# Design review: a nanobody against ferrous iron transport protein A

The nanobody covers a largely nonpolar stretch of β-strands on ferrous iron transport protein A from Cyanophyceae, along with a neighbouring charged turn and part of the C-terminal tail.

Target sequence: MKITTSIDELSLGSVGIVAGYSLIYGGYIGKLISKGLIPGTFFVLLNSDLVRGTVQIMLKEKIIILSKPEVNALCIDAATEDNQ

Starting nanobody: QVQLQESGGGLVQAGGSLRLSCAASGRTDNILARGWYRQAPGKEREFVATINSAGIAAYADSVKGRFTISRDNAKNTVYLQMNSLKPEDTAVYYCAAIRPFYDSDTGPPLGYTRYWGQGTQVTVSS

The predicted pose of the binder on its target:
């Protein structure tokens, strides 16, 4: 429903929401789910290694690192609401 | 609904240390993460450090090994211990809290709110 963006387009410290998964990288969907990245999950982008294509994100109870194919498999919604 | 109050900023010589505090009040349940950001004159606000509800911390590369974020749940307070300070650490430091909101406790989130404190000035002289 909302415009989906790639996690590597977010700035560090930004909040994203898992929107879904890319069918092209469907072999990584189970791995993303096992890491707790299901639709509706909030995360904070902590680091992005553009050379390796990896990212580090913070979930409510853990920090995880996503490999390049996991990044490619993850669809996020970057729409955020700031409080005044 | 979340109020954040920073303290502990000031003037310090290069190589020195400061400890920032950020007390939270209001609706502090269900916070995804607490953290610190900083903004130097003429620059955009940048991520410094964050800590999640499990107490797991992460840092920007520029401060890793020098800064430590910690929390005191009894006081609803997050701290940033800043050691080996450099002139380039000079900035206004803002604490932040990220709180998702939902239709219900078990439903998918509708969005989130990022709350900011008023900021505290840190100045590191050479």
């Amino acid at each position: 429903m909302k415009i989906t963006t790639s996690i590597d387009e977010l700035s560090l410290g930004s909040v994203g929401i898992v929107a879904g998964y890319s069918l092209i990288y469907g072999g990584y969907i189970g791995k993303l789910i096992s890491k707790g990245l299901i639709p509706g999950t909030f995360f904070v982008l902590l680091n992005s290694d553009l050379v390796r294509g990896t990212v580090q994100i913070m979930l409510k109870e853990k920090i995880i690192i996503l490999s390049k194919p996991e990044v490619n498999a993850l669809c996020i919604d970057a729409a955020t609401e700031d409080n005044q | 609904q979340v109020q954040l109050q920073e303290s502990g900023g000031g003037l310090v010589q290069a190589g020195g240390s400061l400890r920032l505090s950020c007390a939270a009040s209001g609706r502090t349940d269900n916070i995804l993460a607490r953290g610190w950001y900083r903004q130097a004159p003429g620059k955009e606000r940048e991520f410094v450090a964050t800590i999640n509800s499990a107490g797991i911390a992460a840092y920007a590369d520029s401060v890793k090994g020098r800064f430590t974020i910690s929390r005191d749940n009894a006081k609803n307070t997050v701290y940033l211990q800043m050691n080996s300070l450099k002139p380039e650490d000079t900035a206004v430091y803002y604490c932040a809290a990220i709180r998702p909101f939902y239709d219900s406790d078990t439903g998918p989130p509708l969005g989130y709110t990022r709350y900011w404190g008023q900021g505290t000035q840190v100045t590191v002289s050479s």

All structures and outcomes here are model predictions, untested by experiment. Numbering runs sequentially along each chain and follows no antibody scheme.

In the starting complex, the binder's CDR2 lies along target M58 to I63, which includes the turn at K60 and E61. CDR1 reaches target F42 and K60, CDR3 covers target V15 and F42, and the framework meets target G13. Each candidate makes one substitution in the running best, initially the starting nanobody.

## 1. P100L

Binder P100, in CDR3, rests against target F42. P100L yields a binder predicted to grip the target far more firmly than the running best, and the substitution is carried forward.

Leucine meets the same ring, and its longer, branched side chain probably covers it better. Removing proline may also let the loop settle differently. Elsewhere, binder L32 gains contact with target L59, while binder N30 loses its hydrogen bond to target K60 and binder N52 loses contact with target E61.

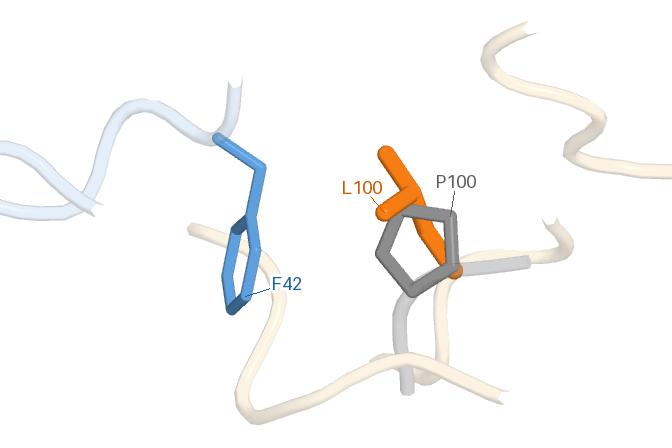
P100L beside target F42, with the old side chain in gray, the new one in orange and target residues in blue. Here and below, any dashes link polar atoms that lie close in one sampled model; only those that persist from model to model count as bonds in the text.

## 2. I31S

Binder I31, in CDR1, only grazes target K60. Between I31S and the running best, the predicted advantage goes to the running best by a wide margin.

Serine makes no lasting target contact. Binder L32 loses contact with target F43 and L59, and binder S53 no longer nestles against target K60. The cost therefore seems indirect, perhaps through a change in the shape of CDR1.

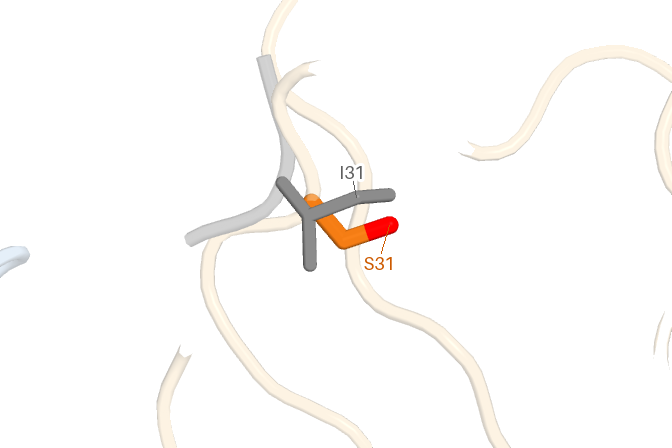
I31S, with no target residue near enough to be drawn.

## 3. S53R

Binder S53, in CDR2, sits against target K60 and shares a backbone-to-backbone hydrogen bond with it. It makes a second bond to that backbone and another to target E61. Following S53R, the modelled complex is less stable, so serine stays.

Arginine keeps the packing and the backbone pairing but loses the other two bonds. A short hydroxyl side chain apparently fits this turn in a way that a long, charged one cannot.

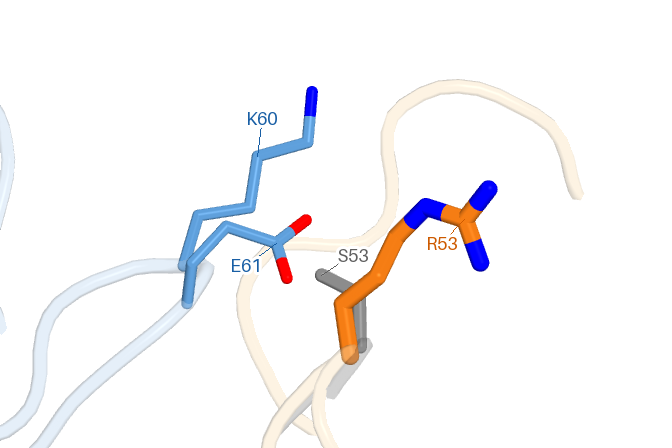
S53R beside target K60 and E61.

## 4. R114H

Binder R114, in CDR3, hydrogen-bonds to the backbone of target G13 and uses its own backbone to bond with target E81. With R114H, the binder is expected to bind about as tightly, and arginine is retained.

Histidine gives up the bond to target G13 but lies against target E81 and hydrogen-bonds to it. The two sets of contacts may be worth roughly the same.

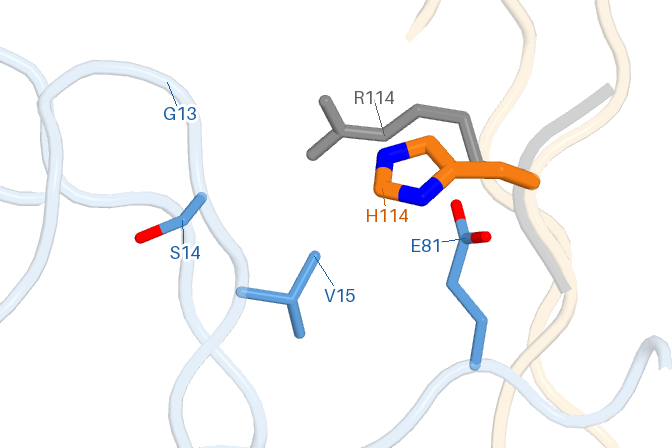
R114H with target G13, S14, V15 and E81.

## 5. L32G

Binder L32, in CDR1, touches target F43, V44, L59 and K60. The prediction places L32G far below the running best, and leucine stays.

The model cannot place this variant on the target reliably, so its contacts are uncertain. Glycine probably both empties a nonpolar contact site and loosens the loop.

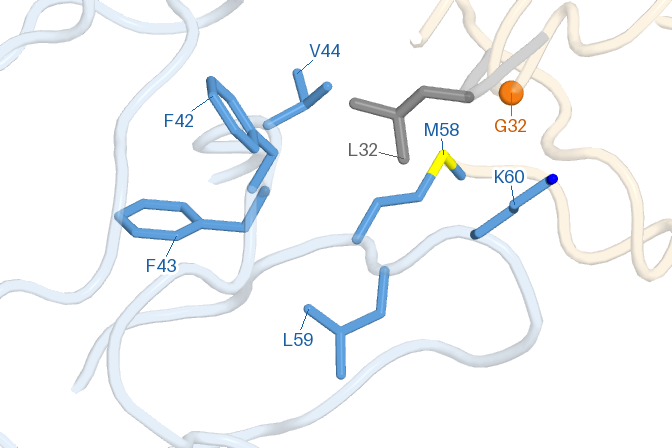
L32G laid onto the earlier design's pose, with target F42, F43, V44, M58, L59 and K60.

## 6. Y112G

Binder Y112, in CDR3, lies across target V15, F42, T80 and E81 and pairs its backbone with that of target D82. Y112G gives a binder whose computed grip is far weaker than that of the running best, and it is set aside.

Glycine makes only backbone hydrogen bonds, to target A79 and E81. Binder F47, T50 and F101 gain contacts, but binder L32 loses target F43 and L59, and binder Y37 loses its bond to target G13. Having no side chain here likely costs nonpolar cover and lets the interface shift.

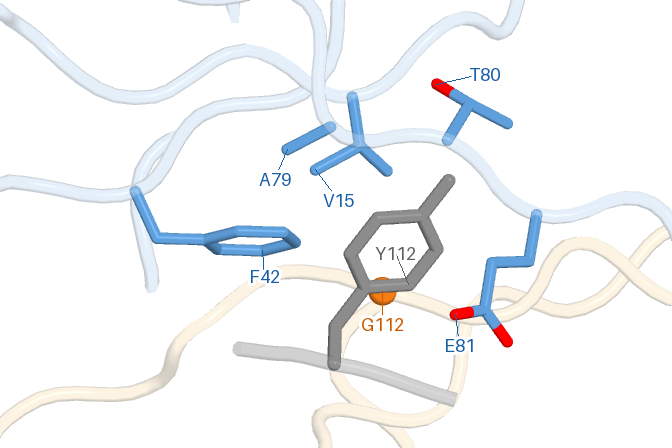
Y112G with target V15, F42, A79, T80 and E81.

## 7. S53Q

This candidate puts glutamine in place of binder S53, the CDR2 residue bonded to target K60 and E61. In predicted binding, the running best has the advantage over S53Q and is kept.

Glutamine preserves the packing and backbone pairing with target K60 but loses serine's additional bonds. Binder Y37 also stops resting on target G13. As with arginine, the side chain is polar but probably too long to bond at such close range.

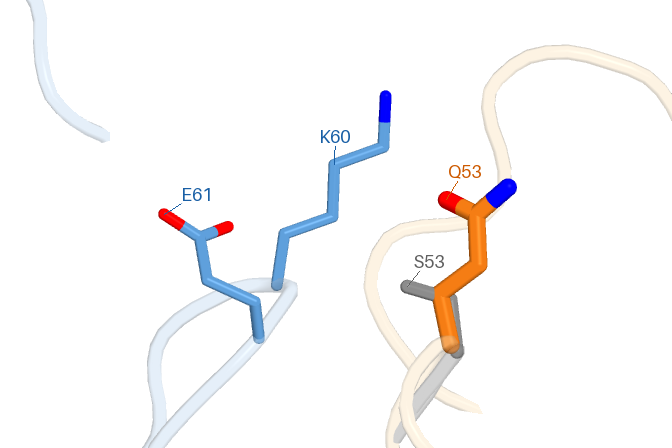
S53Q beside target K60 and E61.

## 8. Y112A

Alanine replaces binder Y112, which contacts target V15, F42 and the tail from T80 to D82. Following Y112A, the complex is predicted to be more stable, and this candidate becomes the running best.

Alanine touches only target F42. Nearby, binder R114 gains backbone pairing with target E81 and N83 and a salt bridge to target D82. Removing the bulky ring plausibly lets the tail lie along CDR3, while the methyl group keeps some packing and a backbone restraint that glycine lacks.

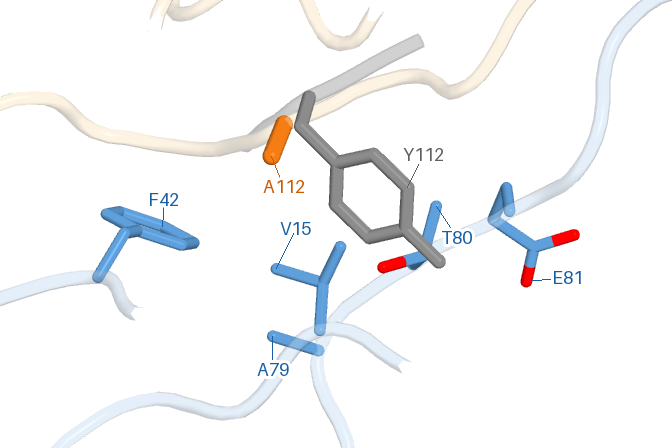
Y112A with target V15, F42, A79, T80 and E81.

## 9. Y115F

Binder Y115, at the end of CDR3, leans on target N83. With Y115F, binding is expected to be about as tight, so tyrosine remains.

Phenylalanine makes the same contact, which suggests that the ring provides the packing and the hydroxyl adds little.

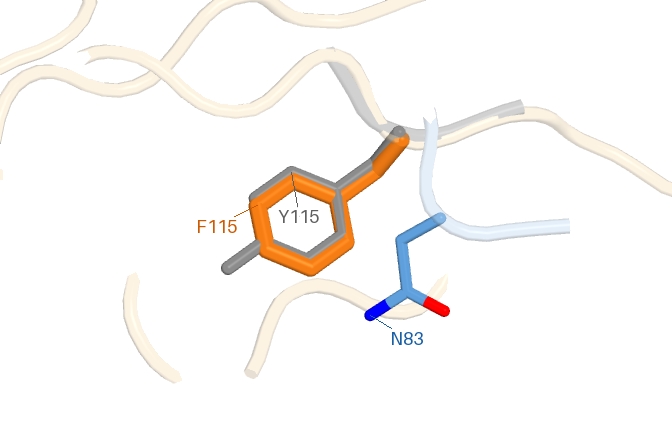
Y115F beside target N83.

## 10. I98D

Binder I98, in CDR3, contacts target V15. The model puts I98D about level with the running best, and the substitution is not adopted.

Aspartate still touches target V15. Binder L32 trades target F43, V44 and L59 for V15, and binder D61 gains a hydrogen bond to target N47. A charge beside a nonpolar surface usually carries a cost, which these rearrangements may offset.

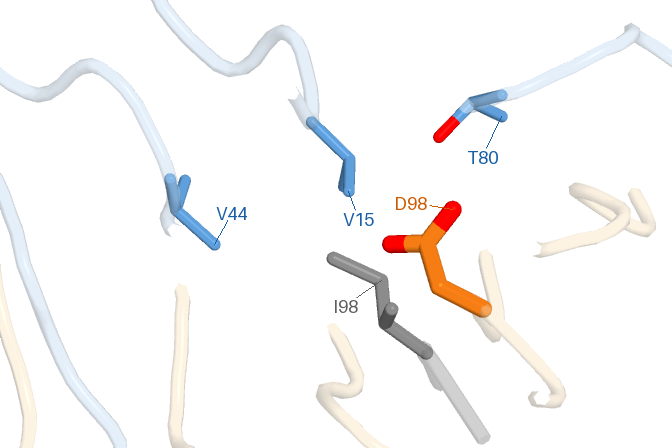
I98D with target V15, V44 and T80.

## 11. P109E

Binder P109, in CDR3, sits against target F42. P109E yields a binder predicted to hold the target about as firmly as the running best, which stays unchanged.

Glutamate finds no consistent partner, but binder L110 now meets target F42. This neighbour probably makes up for the lost proline contact.

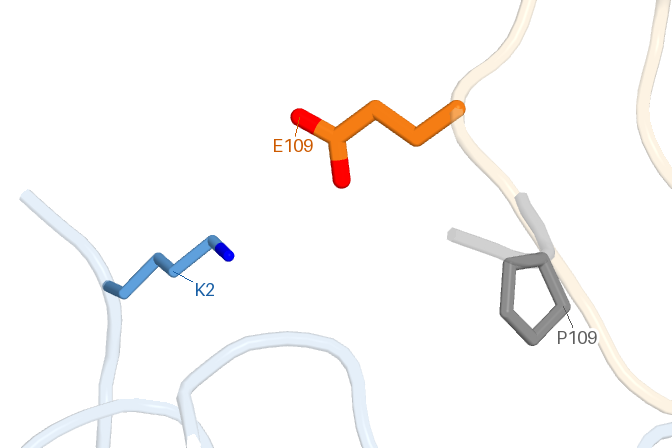
P109E with target K2, the old binder laid onto the new pose.

## 12. T50L

Binder T50, in CDR2, touches target M58. Set against the running best, T50L has the advantage in predicted binding and is carried forward.

Leucine reaches target V44 as well as M58, and binder F47, in the framework, exchanges target L12 for L46. A larger, wholly nonpolar side chain likely suits this hydrophobic strand surface better than threonine does.

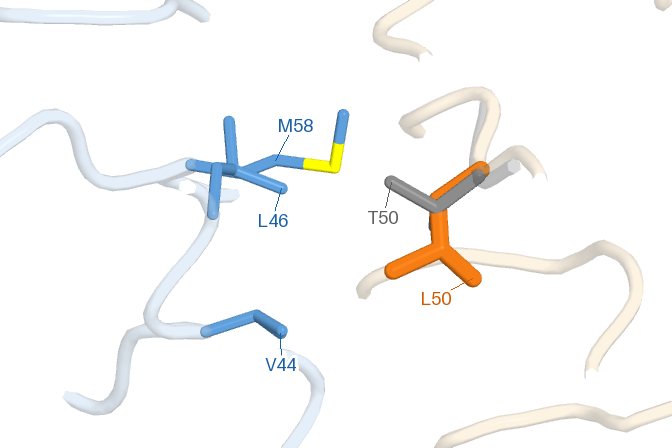
T50L with target V44, L46 and M58.

## 13. N52V

Binder N52, in CDR2, lies against target M58 and K60 and hydrogen-bonds to the backbone of target L59. Following N52V, the computed complex is far less stable, and asparagine is kept.

Valine retains the packing but cannot make the side-chain bond. Binder S53 also loses both hydrogen bonds to target K60, and binder L32 loses contact with target F42. The asparagine amide appears to align CDR2 with the target backbone.

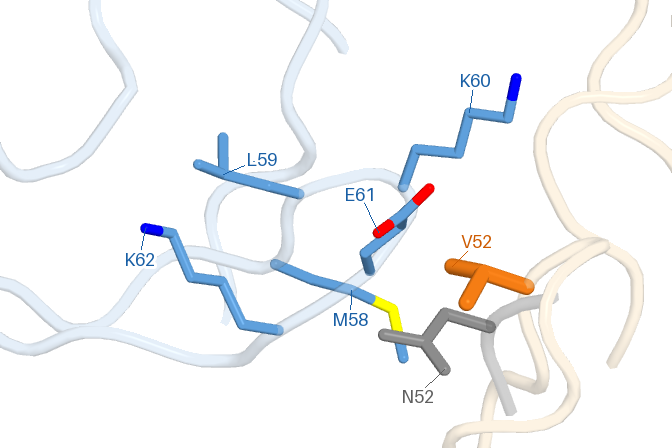
N52V with target M58, L59, K60, E61 and K62.

## 14. I31E

Glutamate replaces binder I31, the CDR1 residue that just brushes target K60. With I31E, the binder is expected to bind about as tightly, and isoleucine stays.

Glutamate also makes only glancing contact with target K60, and no salt bridge appears despite the opposite charges. A hydrophobic side chain does not seem necessary here.

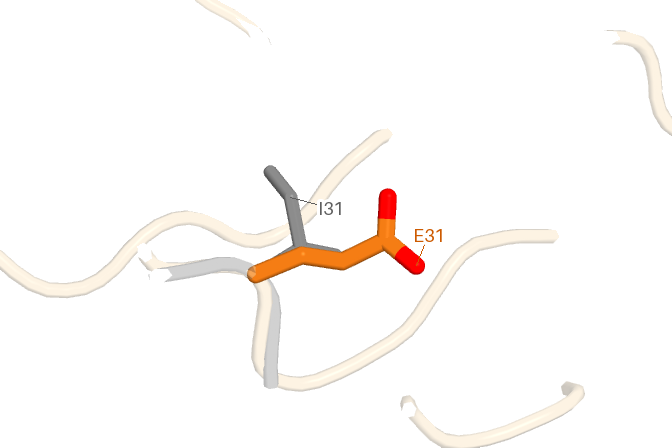
I31E, with no target residue close enough to show.

## 15. N52F

Phenylalanine replaces binder N52, which contacts target M58 and K60 and bonds to the backbone of target L59. The prediction ranks N52F far below the running best, so asparagine again remains.

The ring settles on target V44, L46 and M58, while binder L50 loses its contacts with target V44 and M58. The bond to target L59 disappears, as does the backbone pairing of binder S53 with target K60. Although binder F47, I56 and A112 gain contacts, the ring seems to displace existing packing while undoing the hydrogen bonds at the turn.

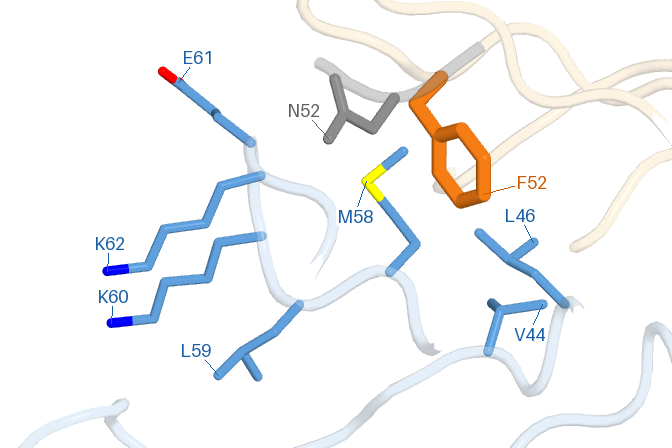
N52F with target V44, L46 and M58 through K62.

## 16. A112V

Binder A112, in CDR3, touches target F42. A112V gives a binder with about the same modelled grip as the running best, and alanine is retained.

Valine contacts target V15 and A79 in addition to F42. There appears to be room for a small branched side chain, although the extra contacts bring no clear benefit.

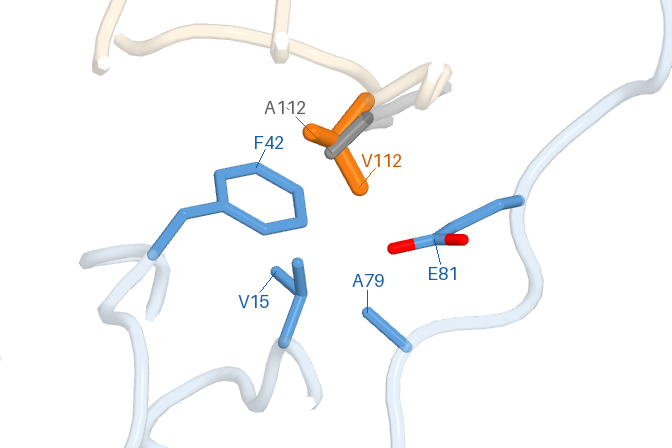
A112V with target V15, F42, A79 and E81.

## 17. I31P

Proline replaces binder I31, which has only marginal contact with target K60. In predicted binding, I31P and the running best are roughly tied, and isoleucine stays.

Proline likewise only skims target K60. The direct contacts do not explain why this position accepts isoleucine, glutamate and proline but fares so poorly with serine.

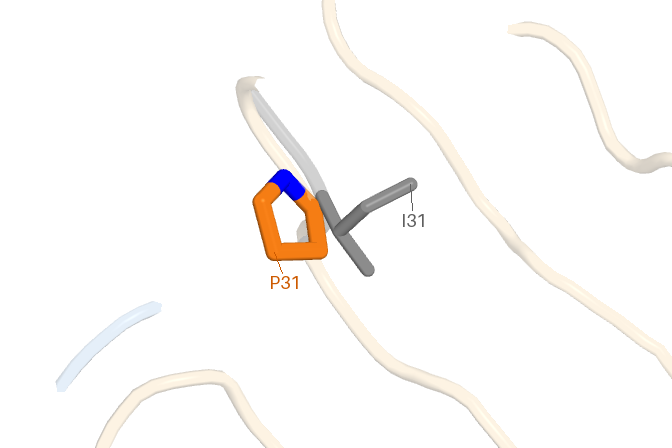
I31P, with no target residue within drawing range.

## The overall best design

The best design carries T50L, P100L and Y112A. It is predicted to bind far better than the starting nanobody, and its interface is modelled with confidence.

Final sequence: QVQLQESGGGLVQAGGSLRLSCAASGRTDNILARGWYRQAPGKEREFVALINSAGIAAYADSVKGRFTISRDNAKNTVYLQMNSLKPEDTAVYYCAAIRLFYDSDTGPPLGATRYWGQGTQVTVSS

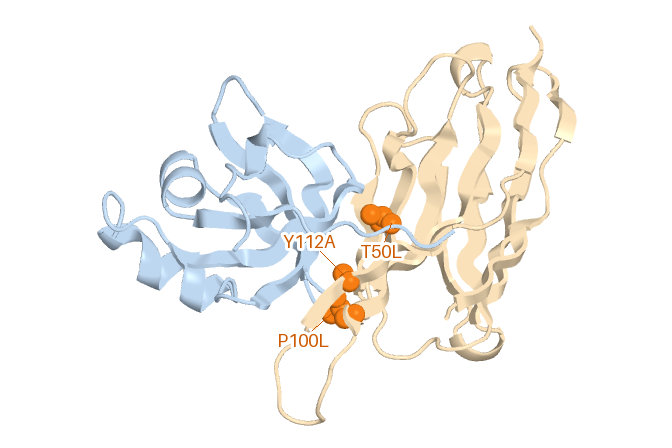
The whole final complex, with the target in pale blue, the binder in pale orange and the side chains that differ from the start as orange spheres.

## What this target wants from a binder

Over the target's strands, the predictions favor nonpolar side chains: leucine at binder position 100 against target F42, leucine at 50 against target V44 and M58, and the existing leucine at 32, which ends up beside target F42.

At the target's L59 to E61 segment, they favor short polar side chains that bond to the backbone, namely binder N52 and S53. Along the target's tail, they favor alanine or valine at binder position 112. With alanine there, binder R114 pairs with the tail's backbone and forms a salt bridge to target D82.

Binder positions 98, 109, 114 and 115 each tolerate the one alternative tried, and position 31 tolerates glutamate and proline. The predictions argue against glycine at binder 32 or 112, serine at 31, nonpolar replacements at 52 and long side chains at 53.